Scientist: The target is a DUF3291 domain-containing protein from Acidimicrobiales, possibly just one domain of it. Where does the nanobody sit?

Colleague: Along a helix and its neighbouring loops and strands. All structures and binding effects here are computed predictions, not experimental measurements.

Scientist: Here is the target: MAHLAEFNIARLHHPLDAEQNAEFVAALEPINAIAEATPGFVWRLTAESGASASYVDVAEIDDPNVIVNFSIWEDLESFRHFLTKSGHGAYLRRRRDWFETPTEANVVCWWIDEGDHPTVAEALARLCTLRVSGPTEQGWPLTHPFVPRPPMNRDPAPRLLPEL

And here is the starting nanobody, numbered sequentially rather than by an antibody scheme: QVQLVESGGGSVQPGESLRLSCQASGRTFSKLVMAWYRQAPGKQRELVARIETNGSTDYGDSAWGRFTISRDNTRNTVYLQMTSLNVEDTAVYYCNGESLKLRGGDDLVLYWGRGTQVTVSS

The predicted pose of the binder on its target:
């Protein structure tokens, strides 16, 4: 019913094709293959070629050294299982070799209805709300998860037409 | 640079309506995601409503069913129509502009108005 959306950004010290990033780049396909094989995987942002989202030209990103990752999972347990199974921890421990230390929240999660696909623009807006308000149902960090809500169609409510 | 100026705040009784306006200066208004946030004393600033450049809207739980956000790109103005106000809506309401383009790091660029007070008292 509700699926987990997880979006993160990170800024490289050097351009993606620099030699300093060779080990990071080499890991992209293997880690993405593990994600896609993990029970509960639903979707991830890819380039048109099927390559990693690290190669996607995102209209919202003016800085070529900023990398996005965006994925959808059936639940939080499935995503956490992927992180454990992939050996992602080894790459997380070395992330400062490739990426700058963020000064604000750079990971945001939220629940979406099954079949919905948010955009990068929507994900960035939720990251903004997380930075401004802290964790809310609009967006939360992995360290402060929210439970799924019942499915909602949150357009303007049926009773919003004021007769003024 | 973008400057945001809110208006329309004031004191009302429970059940009444108010309309907030936010006038933006600058040439990039149509490329900003616009939002209203509010902050009551002792509470965190919370999202009330957001409207994207394409007109898509999203609402915080406290606003759902009662508030409507809209924008007029030709007047560089965003509105918040508030109805069925109650005491819990008492707060300073802030206009917010969000550039969704990352620049010079991993920071999103945010613009804030000075805020307008809304007071609901019986």
């Amino acid at each position: 019913m509700a699926h987990l959306a997880e979006f993160n950004i990170a800024r490289l010290h050097h351009p993606l094709d620099a030699e300093q990033n060779a080990e990071f780049v080499a890991a992209l396909e293997p880690i993405n293959a593990i994600a896609e094989a993990t029970p509960g995987f639903v979707w991830r942002l890819t380039a048109e070629s099927g390559a990693s989202a690290s190669y996607v030209d995102v209209a919202e990103i003016d800085d070529p050294n900023v990398i996005v990752n965006f994925s959808i999972w059936e639940d939080l347990e499935s995503f956490r299982h992927f992180l454990t199974k992939s050996g992602h921890g080894a790459y997380l421990r070395r992330r400062r070799d490739w990426f700058e230390t963020p000064t604000e929240a750079n990971v945001v999660c939220w629940w979406i209805d099954e079949g919905d696909h948010p955009t990068v623009a929507e994900a960035l807006a939720r990251l903004c709300t997380l930075r401004v308000s802290g964790p809310t149902e609009q967006g939360w960090p992995l360290t402060h998860p929210f439970v799924p809500r019942p499915p909602m169609n949150r357009d303007p409510a049926p009773r919003l037409l004021p007769e003024l | 640079q973008v400057q945001l100026v809110e208006s329309g705040g004031g004191s009302v009784q429970p059940g009444e309506s108010l309309r907030l306006s936010c006038q933006a200066s600058g040439r990039t208004f149509s490329k900003l995601v616009m939002a209203w946030y509010r902050q009551a004393p002792g509470k965190q600033r919370e999202l009330v409503a957001r409207i994207e450049t394409n007109g898509s809207t999203d609402y915080g739980d406290s606003a759902w069913g009662r508030f409507t956000i809209s924008r007029d790109n030709t007047r560089n103005t965003v509105y918040l129509q508030m109805t069925s106000l109650n005491v819990e809506d008492t707060a300073v309401y802030y206009c917010n502009g969000e550039s969704l383009k990352l620049r010079g790091g991993d920071d999103l660029v945010l613009y804030w108005g000075r805020g307008t007070q809304v007071t609901v008292s019986s």

What happens with the binder mutation Ser56 to Lys, in CDR2?

Colleague: It is predicted to improve binding. Serine has no lasting contact, whereas the longer, positive lysine forms a salt bridge with target Glu122 on the helix, the likely source of the gain. Lys56 joins the running best.

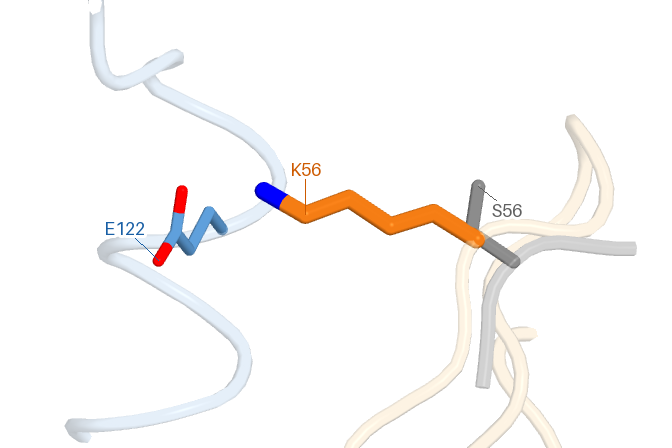
Ser56 to Lys beside target Glu122, with the old side chain gray, the new one orange and target residues blue. In every panel, a dashed line is a polar contact in that particular model; the description keeps to bonds found in a majority of the models.

Scientist: And Leu110 to Phe, in CDR3?

Colleague: Predicted binding is reduced, so leucine stays. Both rest against target Cys128. Phenylalanine also reaches target Val132, and contacts appear elsewhere, so the contacts don't explain the loss. Perhaps the ring fits awkwardly.

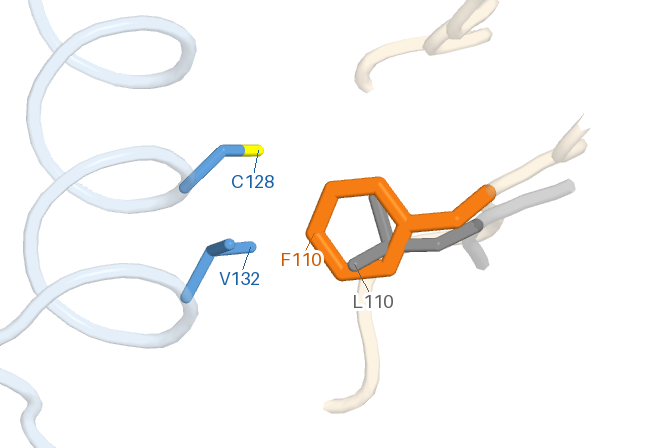
Leu110 to Phe, with target Cys128 and Val132.

Scientist: What about nearby Leu108 to Ser?

Colleague: That is predicted to impair binding severely, and is dropped. Leucine lies against target Cys128, while the serine variant cannot be placed reliably on the target. A small polar side chain probably leaves that hydrophobic surface uncovered.

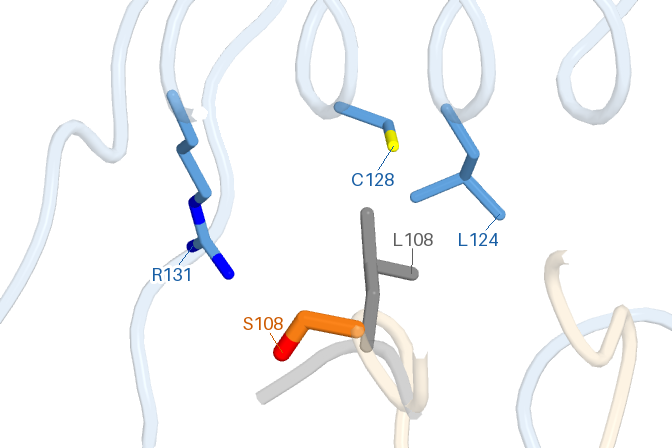
Leu108 to Ser, laid onto the earlier design's pose, with target Leu124, Cys128 and Arg131.

Scientist: How does Lys101 to Arg fare, also in CDR3?

Colleague: Predicted binding is essentially unchanged, and lysine remains. It touches target Asp62 and makes a backbone hydrogen bond with Glu60. Arginine touches both and hydrogen-bonds to the backbone of target Ala59. Either positive side chain seems to suit this acidic loop.

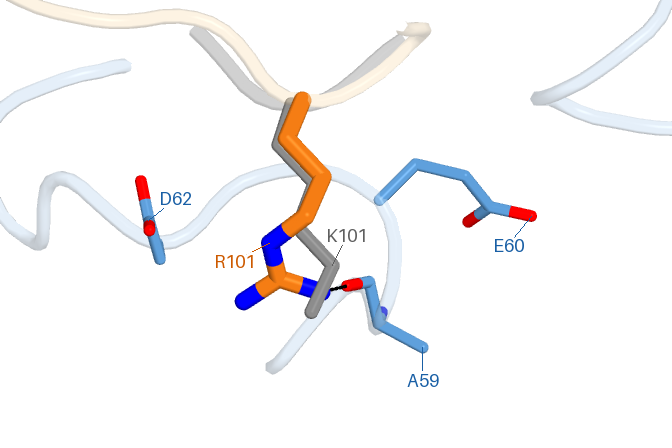
Lys101 to Arg, with target Ala59, Glu60 and Asp62.

Scientist: Back in CDR2, what does Arg50 to Trp do?

Colleague: Predicted binding is sharply reduced, so arginine stays. Although close to the target's positive Arg126, it leans on Ala125 and hydrogen-bonds to Thr129 and Gln138. With tryptophan, no dependable binding arrangement emerges. A rigid ring presumably cannot reproduce arginine's reach and bonding.

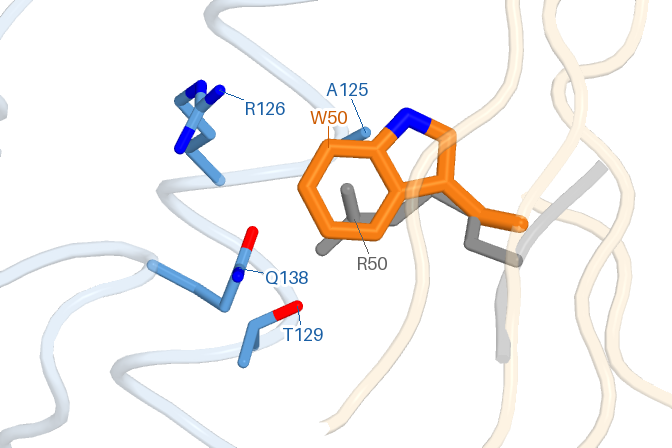
Arg50 to Trp, with target Ala125, Arg126, Thr129 and Gln138.

Scientist: And Leu100 to Pro, in CDR3?

Colleague: It is predicted to impair binding greatly and is discarded. Leucine contacts target Glu60, Ala121 and Leu124. Proline only grazes Glu60 and Leu124, and binder Leu102 loses touch with target Val66. Proline restricts the backbone and lacks an amide hydrogen, so it may distort the loop.

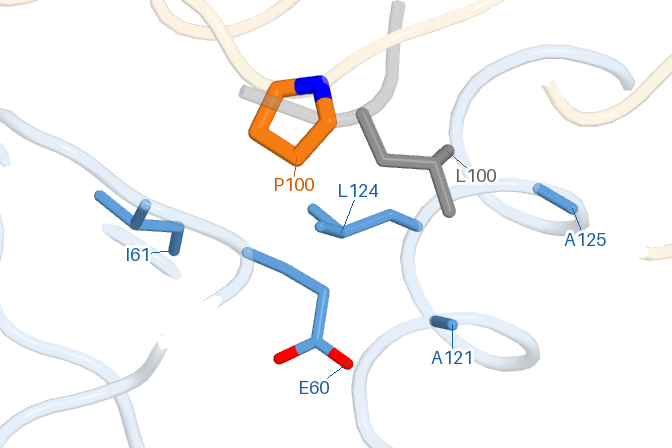
Leu100 to Pro, with target Glu60, Ile61, Ala121, Leu124 and Ala125.

Scientist: What comes of reversing a CDR3 charge with Asp107 to Lys?

Colleague: Predicted binding is improved, and Lys107 is carried forward. Aspartate forms a salt bridge with target Arg131 but sits near the negative Glu104. Lysine gives up that bridge for one with Glu104, keeping a hydrogen bond to target Thr103. Binder Tyr59 also gains a backbone hydrogen bond to target Gln138. Relieving the repulsion plausibly helps, since the new bridge does not appear in every model.

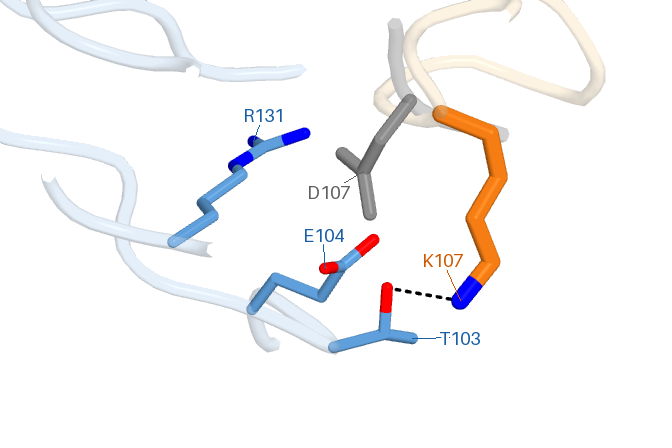
Asp107 to Lys, with target Thr103, Glu104 and Arg131.

Scientist: What about Glu98 to Leu, near the start of CDR3?

Colleague: This mutation is predicted to improve binding, so the running best now carries Lys56, Lys107 and Leu98. Glutamate lies against target Cys128 with no salt bridge to offset its charge. Leucine covers both Cys128 and Ala125, and binder Arg50 gains a hydrogen bond to that alanine's backbone. This nonpolar stretch of helix apparently prefers a nonpolar partner.

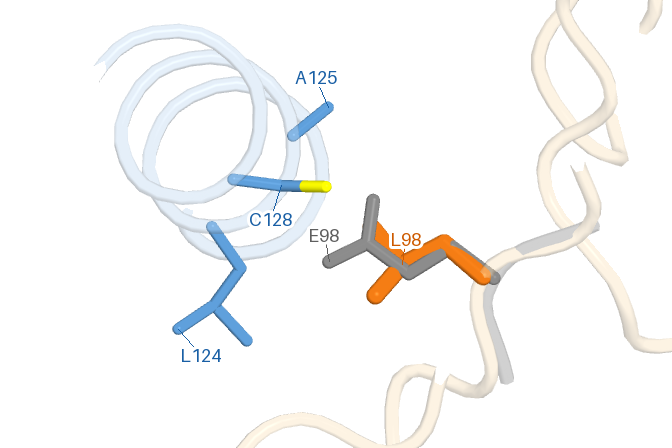
Glu98 to Leu, with target Leu124, Ala125 and Cys128.

Scientist: Returning to binder position 108, how about Leu108 to Phe?

Colleague: Predicted binding is about unchanged, and leucine is retained. The ring adds target Leu124 and Leu127 to leucine's partners, Cys128 and Arg131. Meanwhile, binder Arg45 loses target Val132 and binder Leu102 loses target Ile9. Considering serine too, the position seems to need hydrophobic bulk, with no reward for exceeding leucine.

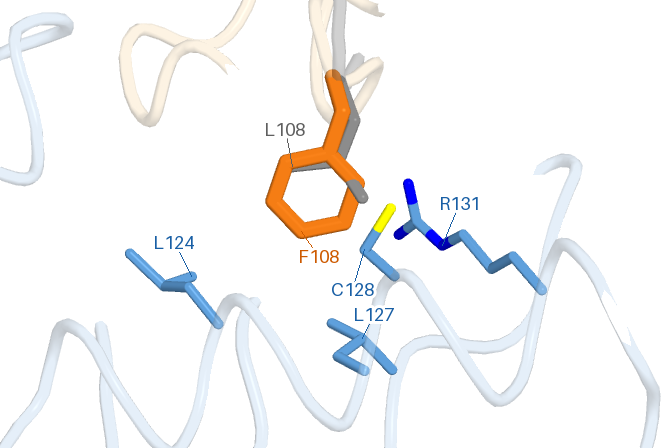
Leu108 to Phe, with target Leu124, Leu127, Cys128 and Arg131.

Scientist: And Leu100 to Glu?

Colleague: This step leaves predicted binding effectively unchanged, and is not kept. Glutamate loses leucine's contact with target Ala121 and only brushes Glu60 and Leu124. Since proline's contacts are similarly sparse, its penalty more likely comes from the backbone than from lost packing.

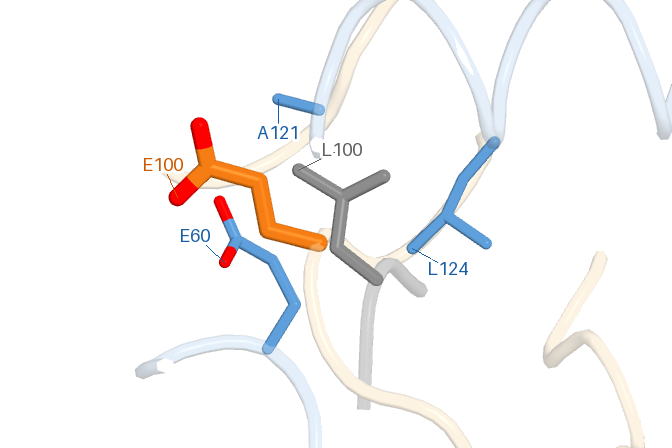
Leu100 to Glu, with target Glu60, Ala121 and Leu124.

Scientist: What does Leu102 to Ile do in the same loop?

Colleague: Predicted binding is nearly unchanged, so Leu102 stays. Both isomers nestle against target Ile9 and Ile61 and make a backbone hydrogen bond with Glu60. Isoleucine adds contact with target Leu124 and a backbone bond to Asp62, while neighbouring contacts shift. The hydrophobic patch appears to accept either shape.

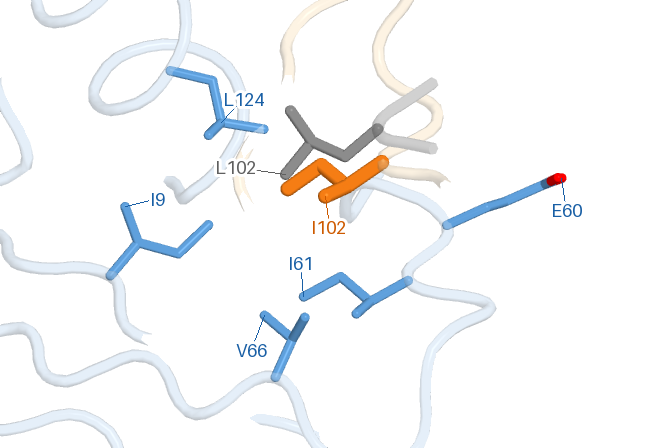
Leu102 to Ile, with target Ile9, Glu60, Ile61, Val66 and Leu124.

Scientist: How about Asp58 to Thr, in CDR2?

Colleague: Again, predicted binding is largely unchanged, and aspartate remains. It makes a salt bridge with target Arg126 and a hydrogen bond with Gln138. Threonine hardly reaches either, and binder Arg50 also loses its bond to Gln138. The contacts don't explain why this costs so little.

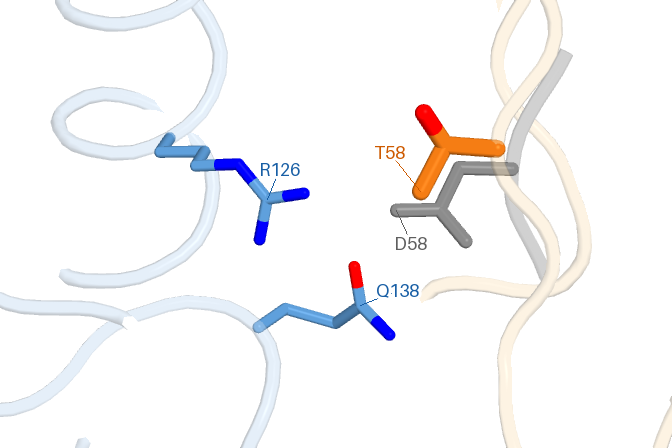
Asp58 to Thr, with target Arg126 and Gln138.

Scientist: And Leu110 to Ile, in CDR3?

Colleague: Predicted binding stays roughly unchanged, and the running best keeps leucine. Isoleucine preserves the contact with target Cys128, though binder Leu102 slips off target Ile9. Given phenylalanine's result, a medium aliphatic side chain seems the better fit.

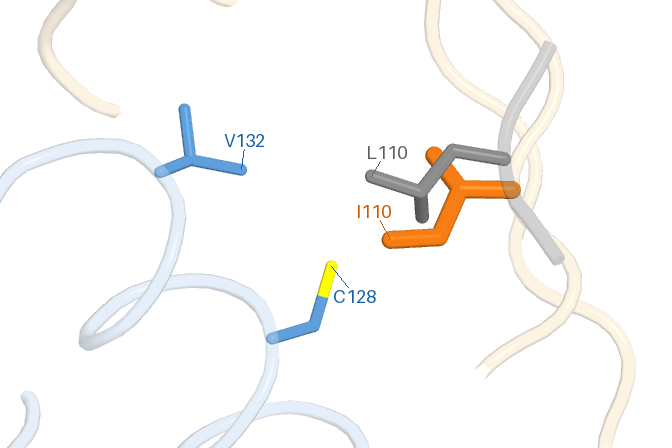
Leu110 to Ile, with target Cys128 and Val132.

Scientist: What happens with Arg103 to Leu, also in CDR3?

Colleague: Predicted binding is practically unchanged, so it isn't adopted. Arginine has no persistent partner in the running best, and leucine merely skims target Asp62. Binder Leu102 again loses target Ile9. Position 103 probably contributes little.

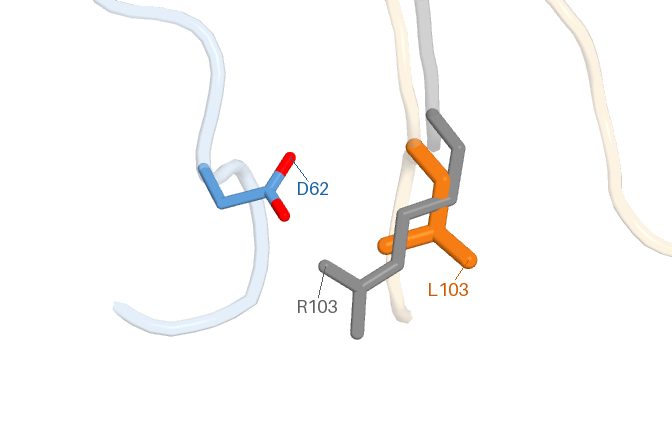
Arg103 to Leu, with target Asp62.

Scientist: And Gly105 to Trp, further along that loop?

Colleague: That leaves predicted binding about unchanged, and glycine stays. Its backbone hydrogen-bonds to target Asp63. Tryptophan instead spreads over target Ile9, Ala10, Arg11 and Pro102 and hydrogen-bonds to target Glu100, while binder Leu102 loses Ile9. The gains and losses may cancel.

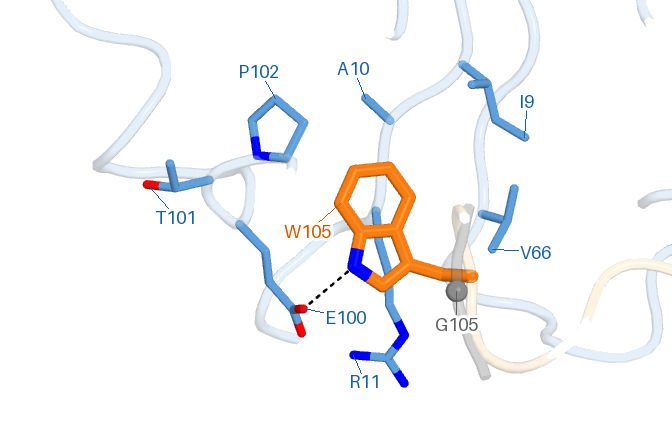
Gly105 to Trp, with target Ile9, Ala10, Arg11, Val66, Glu100, Thr101 and Pro102.

Scientist: What about Tyr59 to Ser, in CDR2?

Colleague: Predicted binding is essentially unchanged, and tyrosine is retained. Its hydrogen bond to target Gln138 comes from the backbone, and serine keeps only a faint contact there. Neither that bond nor the ring looks essential.

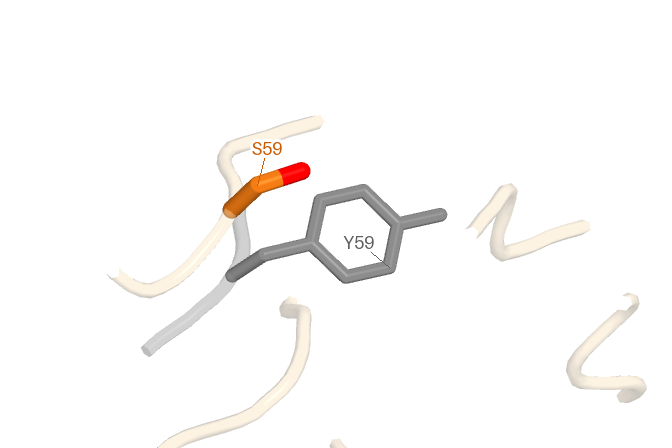
Tyr59 to Ser, with no target residue close enough to be drawn.

Scientist: And Leu100 to Phe, in CDR3?

Colleague: With phenylalanine, predicted binding is more or less unchanged, so leucine remains. Both meet target Glu60, Ala121 and Leu124. Binder Asp106 trades its salt bridge with target Arg131 for hydrogen bonds to Thr103, Lys107 loses its bond to that threonine, and Leu102 leaves target Ile9. Position 100 seems to tolerate quite different side chains, proline excepted.

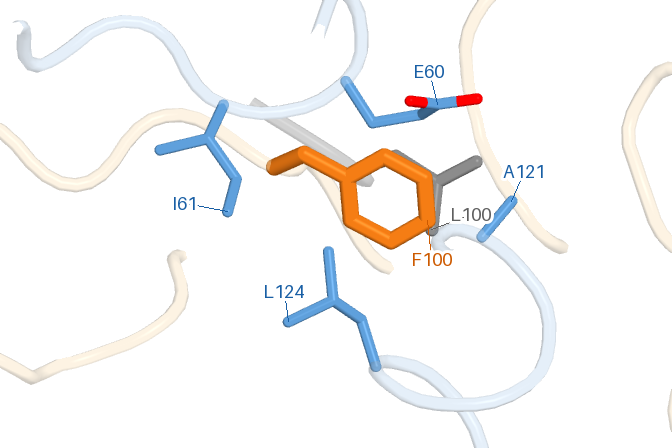
Leu100 to Phe, with target Glu60, Ile61, Ala121 and Leu124.

Scientist: Which design is best overall?

Colleague: The one combining Ser56 to Lys, Glu98 to Leu and Asp107 to Lys. Its predicted binding is greatly improved over the start, and its interface is modelled with confidence.

Its sequence is: QVQLVESGGGSVQPGESLRLSCQASGRTFSKLVMAWYRQAPGKQRELVARIETNGKTDYGDSAWGRFTISRDNTRNTVYLQMTSLNVEDTAVYYCNGLSLKLRGGDKLVLYWGRGTQVTVSS

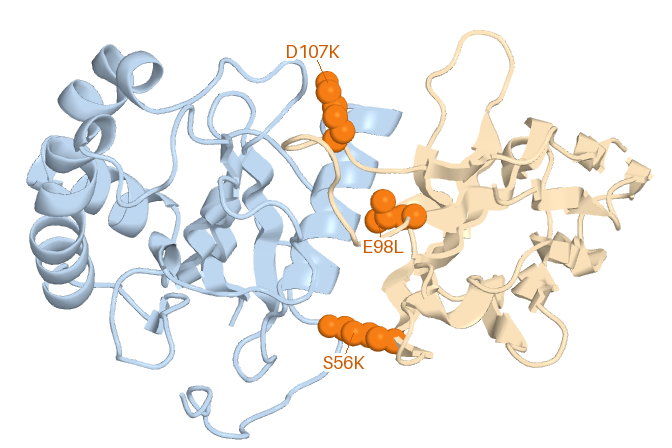
The whole final complex, with the target pale blue, the binder pale orange and side chains that differ from the start as orange spheres.

Scientist: So what does this target want from a binder?

Colleague: The predictions favor hydrophobic cover for the target helix around Ala125 and Cys128: leucine at binder position 98, leucine or phenylalanine at 108, and leucine or isoleucine at 110. Either of those isomers at 102 suits the patch at target Ile9 and Ile61. The framework's Tyr37, Arg45, Leu47 and Trp112 also meet the target around Thr129 and Val132, though no step tests them.

Among polar residues, the predictions favor keeping binder Arg50 for its hydrogen bonds to target Thr129 and Gln138, and placing lysines at 56 and 107, near target Glu122 and Glu104. They argue against tryptophan at 50, proline at 100, serine at 108 and phenylalanine at 110. Extra contacts alone do not reliably improve predicted binding. The gains come where the side chain's charge or hydrophobicity matches the surface it faces.